Mutating an antibody Fv against a bacterial DUF1844 domain

The starting design is an antibody Fv that lies along a helix of its target, a bacterial DUF1844 domain-containing protein. All structures and binding outcomes described here are computed, and none has been measured.

Target: MKKPSESAVDLKYLINHAISDMEITQSEYQQIMDMALSDGIIDQEEKALLAQFQEMISNGTVKRVRG

Starting design: VH: EVHLVESGGALVKPGGSLKLSCAASGFTSNVNSLSWVRQTPDKRLEWVATINLLLNLIYYPDSVKGQFTISRDNAKNTLYLQMSSLKSEDTAMYYCSIKKKIDKDYWGQGTSVTVSS VL: DVLMTQTPLSLPVSLGDQASISCKSSQSLLYYYGITDLEWYLQKPGQSPKLLVYKVSKRLSGVPDRFSGSGSGTDFTLKISRVEAEDLGTYYCFQSYGLTYAFGGGTKLEIK

This is the structural model for those sequences.
């Protein structure tokens, strides 16, 4: 239950929470992607944020682990 | 390890300005956030400025928003806090902190700021 | 703004006692997916604060298992099952709900 005007803050907070130990579970990854999709059209800031997040995973900065 | 040394703390009159510096050395790659935290004489802690590099976000609490500016110089591995319109309630020990992740969180020794007539 | 209230302000103990420190927030820290970001710091005299517990109950590597964090919503607790001399100092709770940040007022754990 989030207000539309808070969607970018919610995505930032959820990512910050999930990667605090630089590890991410599949469940946490899916939560982030579900949050991003719930906003409908993703603005440029959210696109950049998601690209940076996915890059951190693909380059090993954030390690995937079993939940 | 990362070592942090704050400097620039001083006695300043109300209304004055001061710029604090935090020099980082050691293994300074992969930093996720850069922060200033102050501790007032009554031992209360306040997180007063943060750059979250992963989220491209700068945070200030309402108490210092518009008054403090956090910045950094990547070439010098230095974090700054520009403070203006200083008030007696800004009297505190100011710590810098950098975080690579939750269990790799590094703090300096602090630098003392006193705002007094 | 979320206000964090700690009790007690001072907690005198004997070594070997159990200690319990309470932290209350002015609003629920429960977020989507059951997420709660509540941390506990210890500051020993002459030192900077050090993180002990994050996400309510997760101890950092190297933090003894006599430290136990718990709670939900607005009410959180840090327990120390057997206080040792190195546990003395001031404990702070900390919240980062919605990327806002606030510490509690602190609890000084000291020898009676």

Numbering runs sequentially along each chain; binder residues carry VH or VL, and all others belong to the target. VL covers the earlier part of the helix, with CDR-L1 against Asp10, Tyr13, Leu14 and His17 and reaching across to Gln31 and Met35. On the VH side, CDR-H2 rests on Ile15, Asn16 and Ile19, while CDR-H3 meets Ser20 and the loop residues Asp21 and Met22.

The first step is VH Leu55Ser, in CDR-H2, where the leucine lies against Lys12, Ile15 and Asn16. The predicted outcome is a loss of binding relative to the starting design, which remains the running best. The variant cannot be placed with confidence. Serine is probably too short and polar to cover Ile15 and the aliphatic stem of Lys12.

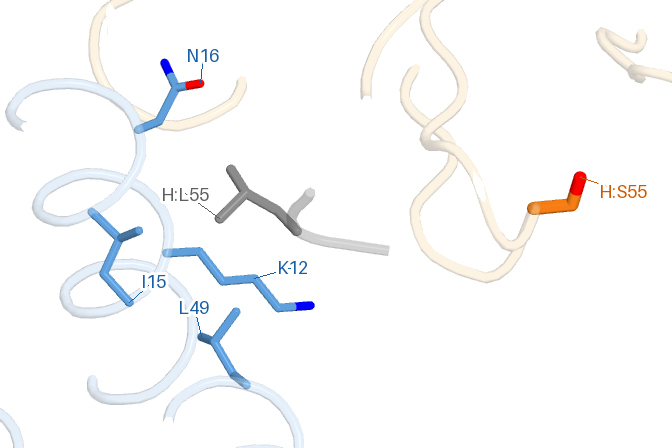
VH Leu55Ser laid onto the earlier design's pose near target Lys12, Ile15, Asn16 and Leu49, with the old side chain gray, the new one orange and target residues blue. Here and below, any dashes link polar atoms that lie close in one sampled model; some don't hold up in repeat predictions, and the text doesn't count them.

Next is VH Lys100Glu + VL Tyr31Phe. VH Lys100, in CDR-H3, only grazes Met22, while VL Tyr31, in CDR-L1, rests on Asp10 and Tyr13 and hydrogen bonds to Asp10. Here the modelled result is a large gain over the running best, and both mutations are carried forward. VH Glu100 is still marginal to the interface. VL Phe31 gives up the hydrogen bond but adds Leu14 and Met35 to its contacts, and VL Tyr97 now touches Tyr13. Losing the hydroxyl may let the ring settle into a hydrophobic patch, although the charge reversal in VH could also contribute.

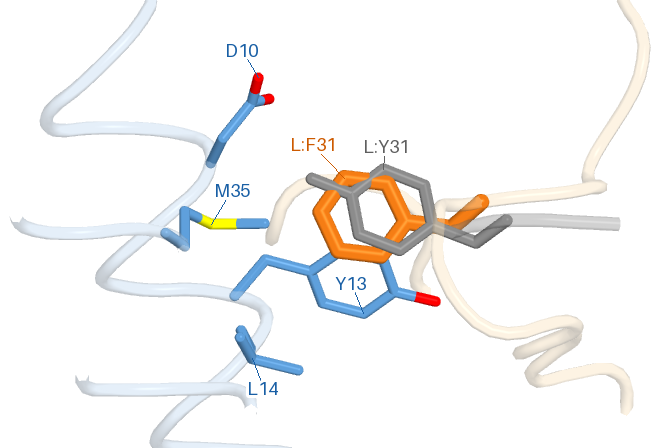
VL Tyr31Phe with target Asp10, Tyr13, Leu14 and Met35.

Consider VL Ile35Leu + VL Leu99Pro. The CDR-L1 isoleucine sits against His17, and the CDR-L3 leucine spans Lys12, Tyr13 and Asn16. The pair worsens predicted binding greatly and is dropped. VL Leu35 still meets His17, but VL Pro99 leaves the leucine's partners and just brushes Val9. New contacts from VL Tyr32 to Asp10 and a backbone hydrogen bond between VL Asp37 and Tyr13 do not compensate. Proline, short and conformationally restrictive, is the likelier cause, though it is not tested alone.

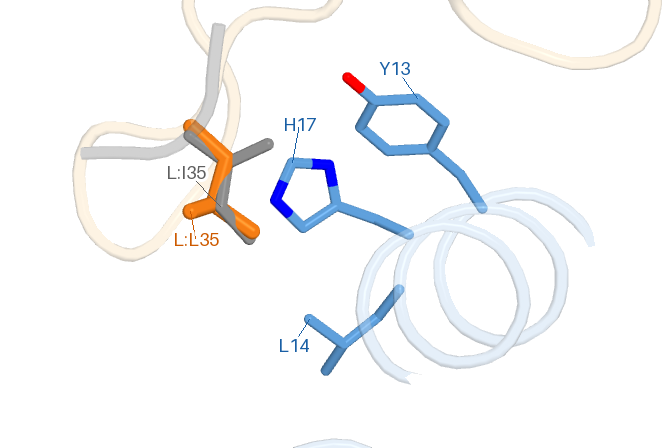
VL Ile35Leu with target Tyr13, Leu14 and His17.

VL Asp37Tyr replaces a CDR-L1 aspartate that sits against Tyr13 and His17 and hydrogen bonds to both. Incorporating it is expected to reduce affinity sharply, so the aspartate stays. No reliable binding mode emerges. I infer that a large ring does not fit where a short polar group tucks against those two target side chains.

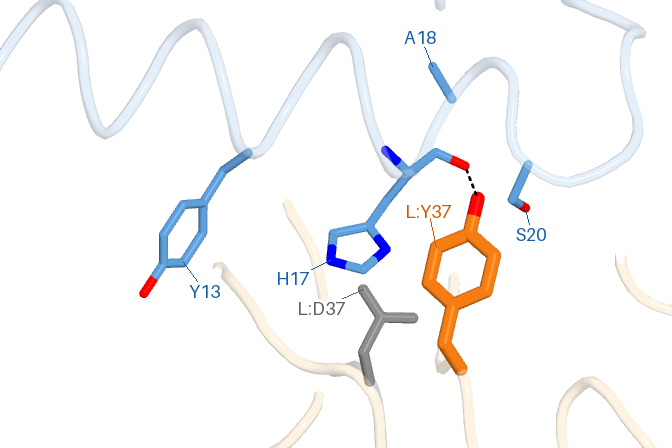
VL Asp37Tyr with target Tyr13, His17, Ala18 and Ser20.

In VH Ile102Ala + VL Ile35Gln, the CDR-H3 isoleucine being replaced rests on Ser20 and shares a main-chain hydrogen bond with it, while the VL isoleucine covers His17. The prediction is that this pair weakens binding severely, and it is set aside. The complex has no dependable arrangement. Alanine could still make the main-chain bond, so lost hydrophobic packing at either site seems a more plausible explanation.

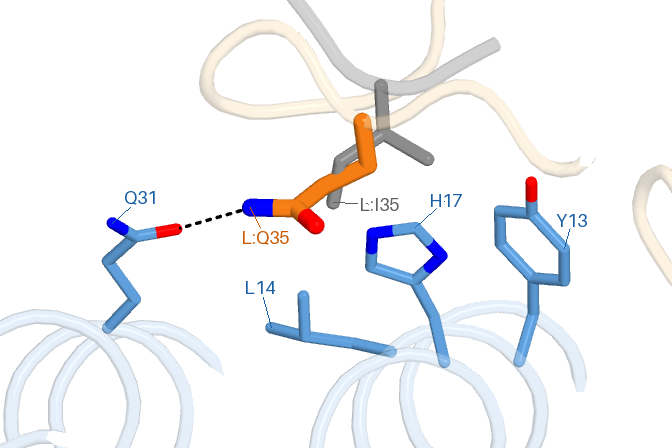
VL Ile35Gln with target Tyr13, Leu14, His17 and Gln31.

VH Lys101Tyr + VL Ile35Ser changes the CDR-H3 lysine lying along Asp21 and Met22, together with the same isoleucine over His17. Given these mutations, the binder will likely bind the target far worse, and neither is kept. Its position on the target is uncertain. Tyrosine removes a positive charge beside acidic Asp21, and serine removes cover from His17; either could matter.

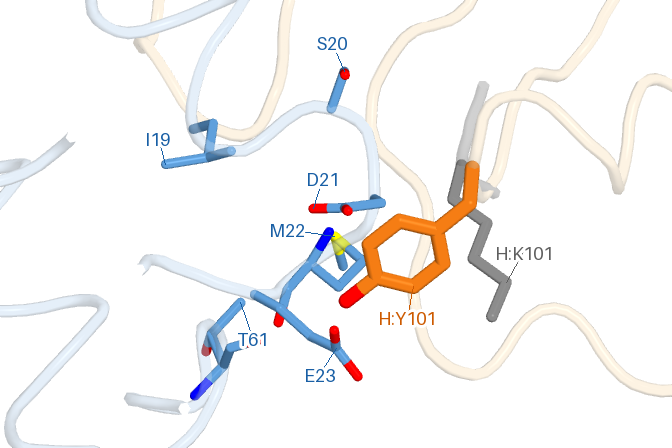
VH Lys101Tyr laid onto the earlier design's pose near target Ser20, Asp21, Met22 and Glu23.

VL Gly98Lys puts a side chain on a CDR-L3 glycine that scarcely reaches Val9 and Tyr13. The computed outcome is a gain in binding, and this variant becomes the running best. The lysine lies across Val9 and Tyr13 and forms a salt bridge with Asp10. Both parts of it appear useful, the methylenes filling vacant space and the amine pairing with the carboxylate that VL Tyr31 once hydrogen bonded.

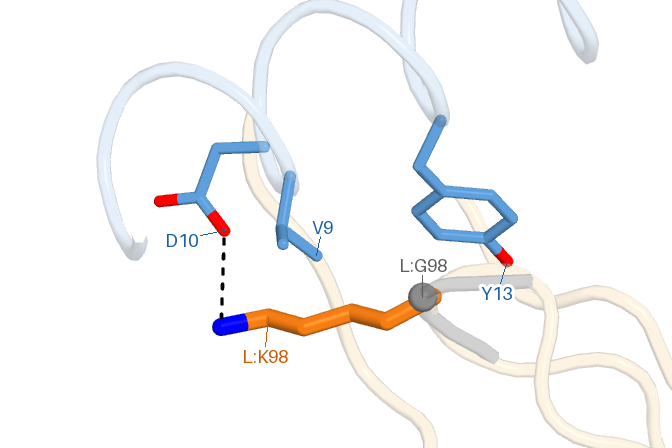
VL Gly98Lys with target Val9, Asp10 and Tyr13.

VL Tyr33Leu alters a CDR-L1 tyrosine that contacts Leu14 and Gln31 and hydrogen bonds to the Gln31 backbone. For this variant, the predicted result is a large loss relative to the running best, so the tyrosine is retained. Leucine keeps only the packing on Gln31. Hydrophobicity alone seems insufficient where the tyrosine offers both reach and a hydroxyl.

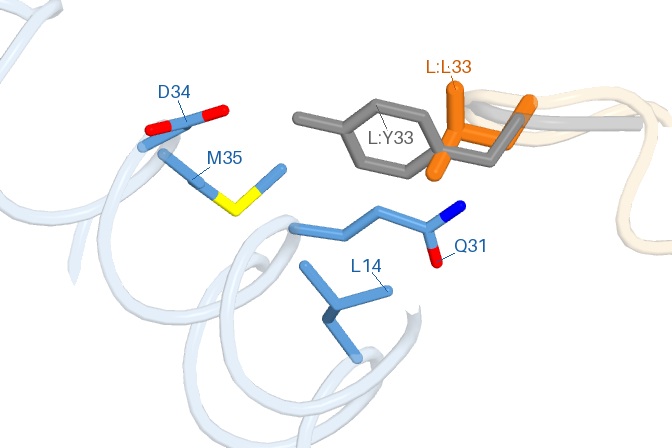
VL Tyr33Leu with target Leu14, Gln31, Asp34 and Met35.

Take VL Asp37Ser, at the aspartate that hydrogen bonds to Tyr13 and His17. It leaves modelled binding about where it was, and the running best stands. Serine keeps its hydrogen bond and packing with Tyr13 but loses His17. This suggests that a small polar residue suffices, and that neither the charge nor the bond to His17 is essential.

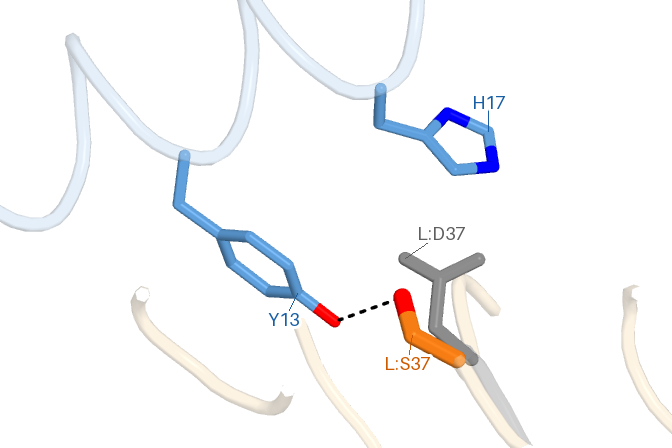
VL Asp37Ser with target Tyr13 and His17.

VH Asn32Tyr + VL Tyr32Asn changes a CDR-H1 asparagine that now only skims Asn16, Ile19 and Ser20, and a CDR-L1 tyrosine resting on Met35. Incorporating the pair is not expected to alter affinity appreciably, and it is not adopted. VH Tyr32 hydrogen bonds to Asn16 and lies against Asn16 and Ser20, while VL Asn32 still reaches Met35. Both sites may be tolerant, or a gain at one may cancel a loss at the other.

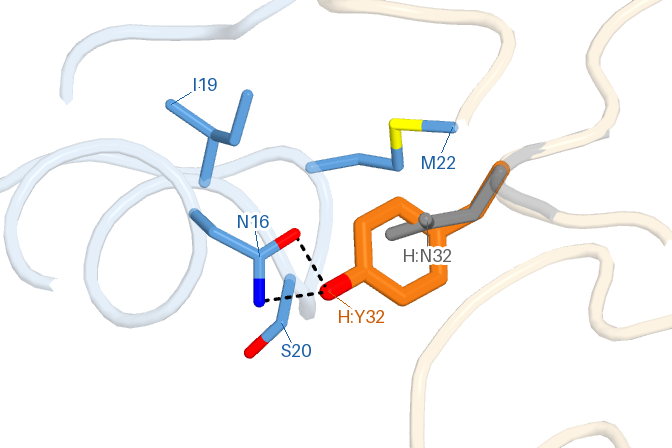
VH Asn32Tyr with target Asn16, Ile19, Ser20 and Met22.

VH Lys99Arg + VL Asp37Asn combines a CDR-H3 position that has no consistent target contact with the aspartate bonded to Tyr13 and His17. The models suggest that binding is essentially unchanged, and the running best is kept. The arginine also finds no regular partner. The asparagine preserves both hydrogen bonds, though with less packing on Tyr13, which again suggests that VL position 37 needs compact polarity more than charge.

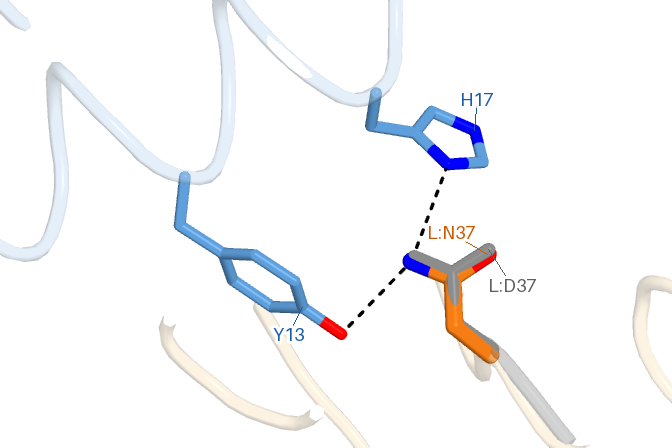
VL Asp37Asn with target Tyr13 and His17.

VL Leu99Tyr enlarges the CDR-L3 residue that spans Lys12, Tyr13 and Asn16. With it the binder will likely bind the target worse, so leucine remains. Tyrosine contacts Lys12 and Tyr13 and hydrogen bonds to their backbone, and VH Leu55 picks up Ile15, but the contact with Asn16 goes. Like proline, tyrosine fails to reproduce the leucine's footprint, so shape may count for more here than added hydrogen bonds.

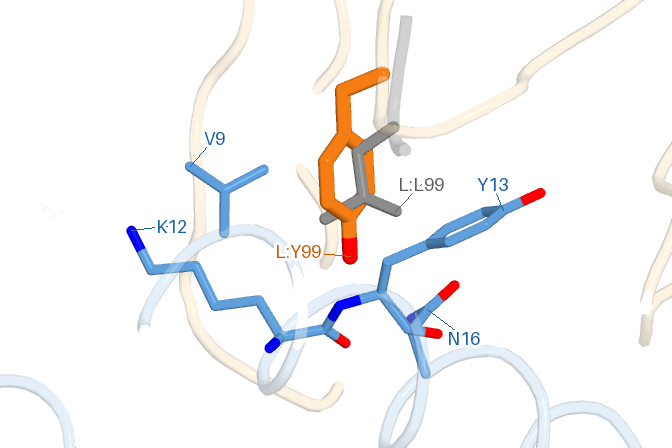
VL Leu99Tyr with target Val9, Lys12, Tyr13 and Asn16.

VL Phe31Leu replaces the ring seated among Asp10, Tyr13, Leu14 and Met35. The predicted outcome is a heavy loss of binding, and the mutation is discarded. The variant has no well-defined placement. Leucine is hydrophobic too, so what is missing is probably the breadth and flatness of the aromatic ring.

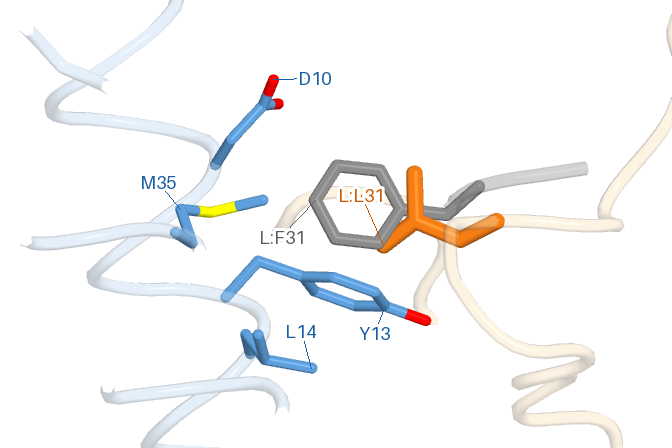
VL Phe31Leu with target Asp10, Tyr13, Leu14 and Met35.

VL Tyr33Ser returns to the tyrosine that touches Leu14 and bonds to the Gln31 backbone. The computed result is a loss relative to the running best, which stays as it is. Serine hydrogen bonds to Gln31 but no longer packs there or on Leu14. Its setback is smaller than leucine's, so a polar link to Gln31 may recover part of what tyrosine provides.

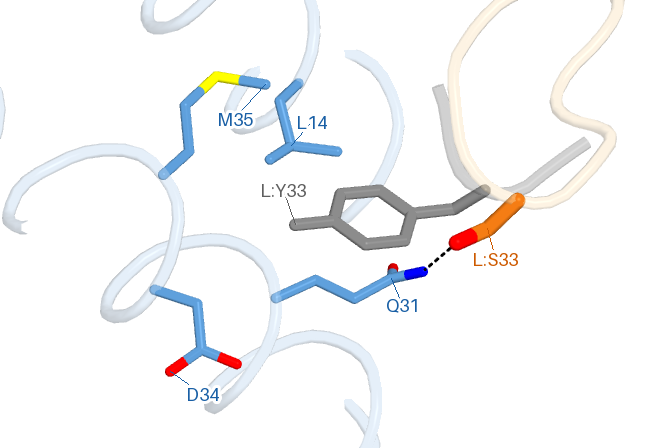
VL Tyr33Ser with target Leu14, Gln31, Asp34 and Met35.

Now consider VL Phe31Arg, again at the ring contacting Asp10, Tyr13, Leu14 and Met35. It worsens predicted binding markedly, and phenylalanine is kept. No trustworthy complex is obtained. Although arginine might pair with Asp10, a flexible charged chain is presumably a poor substitute for a ring against Leu14 and Met35.

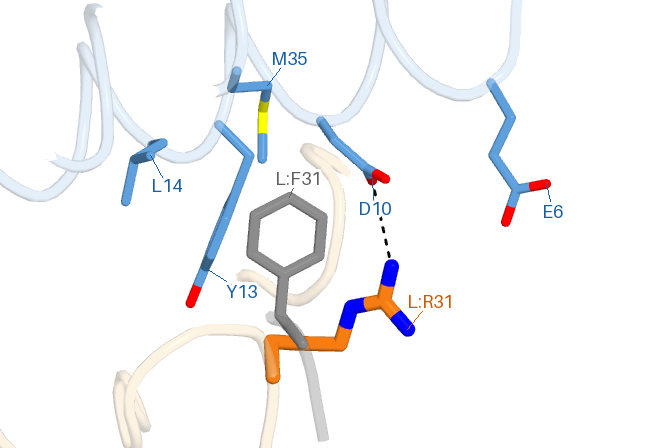
VL Phe31Arg with target Glu6, Asp10, Tyr13, Leu14 and Met35.

VL Tyr33Trp + VL Asp37Ile changes both the tyrosine on Leu14 and Gln31 and the aspartate bonded to Tyr13 and His17. Incorporating them is expected to reduce affinity greatly, and both are dropped. The binding mode is left unresolved. Tryptophan is bulkier and lacks the tyrosine hydroxyl, while isoleucine has no side-chain hydrogen bonding at all, so either could be responsible.

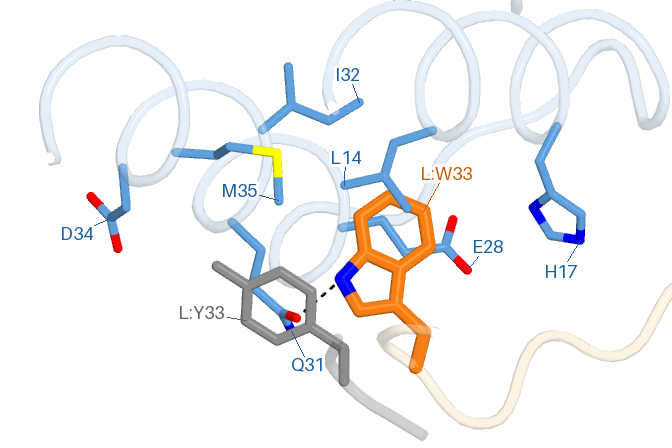
VL Tyr33Trp with target Leu14, His17, Gln31 and Met35.

VH Leu54Ile moves a methyl branch in the CDR-H2 residue that lies on Ile19, Met22 and Met56. The prediction is that it strengthens binding, and it joins the running best. Isoleucine keeps those partners and makes a backbone hydrogen bond with Gln52, as the leucine did in the starting design. In CDR-H1, VH Asn30 now touches Thr61, and VH Asn32 contacts Met22 and hydrogen bonds to the Ile19 backbone. The beta-branched side chain may seat this end of the Fv a little differently, drawing the neighbouring loop in.

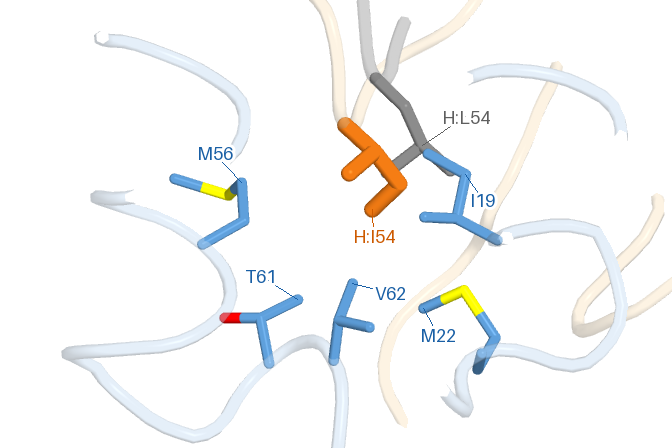
VH Leu54Ile with target Ile19, Met22, Met56, Thr61 and Val62.

The best design overall carries VH Leu54Ile + VH Lys100Glu + VL Tyr31Phe + VL Gly98Lys. It is predicted to bind far better than the starting design, and its interface is modelled with confidence.

Final design: VH: EVHLVESGGALVKPGGSLKLSCAASGFTSNVNSLSWVRQTPDKRLEWVATINLILNLIYYPDSVKGQFTISRDNAKNTLYLQMSSLKSEDTAMYYCSIKEKIDKDYWGQGTSVTVSS VL: DVLMTQTPLSLPVSLGDQASISCKSSQSLLFYYGITDLEWYLQKPGQSPKLLVYKVSKRLSGVPDRFSGSGSGTDFTLKISRVEAEDLGTYYCFQSYKLTYAFGGGTKLEIK

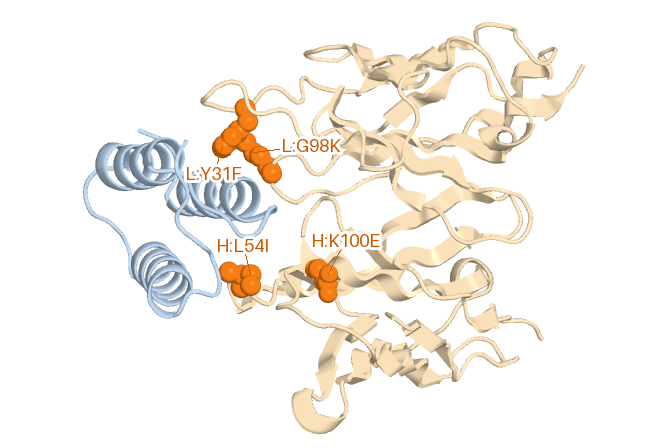
The whole final complex, with the target pale blue, the binder pale orange and side chains that differ from the start as orange spheres.

For this target, the predictions favor a binder that covers the helix from Val9 to Ser20 with closely fitted side chains. In VL, that means phenylalanine at 31 against Tyr13, Leu14 and Met35, tyrosine at 33 reaching Leu14 and Gln31, and a small polar residue at 37 bonded to Tyr13. It also means lysine at 98 paired with Asp10, and leucine at 99 across Lys12, Tyr13 and Asn16. In VH, they favor isoleucine at 54 and leucine at 55 on the hydrophobic surface around Ile15, Ile19 and Met56. VL Ile35, VH Lys101 and VH Ile102 seem worth keeping, and VH Glu100 accompanies a large predicted gain, but none of these positions is tested alone.

The predictions argue against leucine or arginine at VL 31, leucine or serine at VL 33, bulk at VL 37 or VL 99, and a small polar residue at VH 55. They also give little reason to pursue an extra hydrogen bond at the cost of well-fitted packing.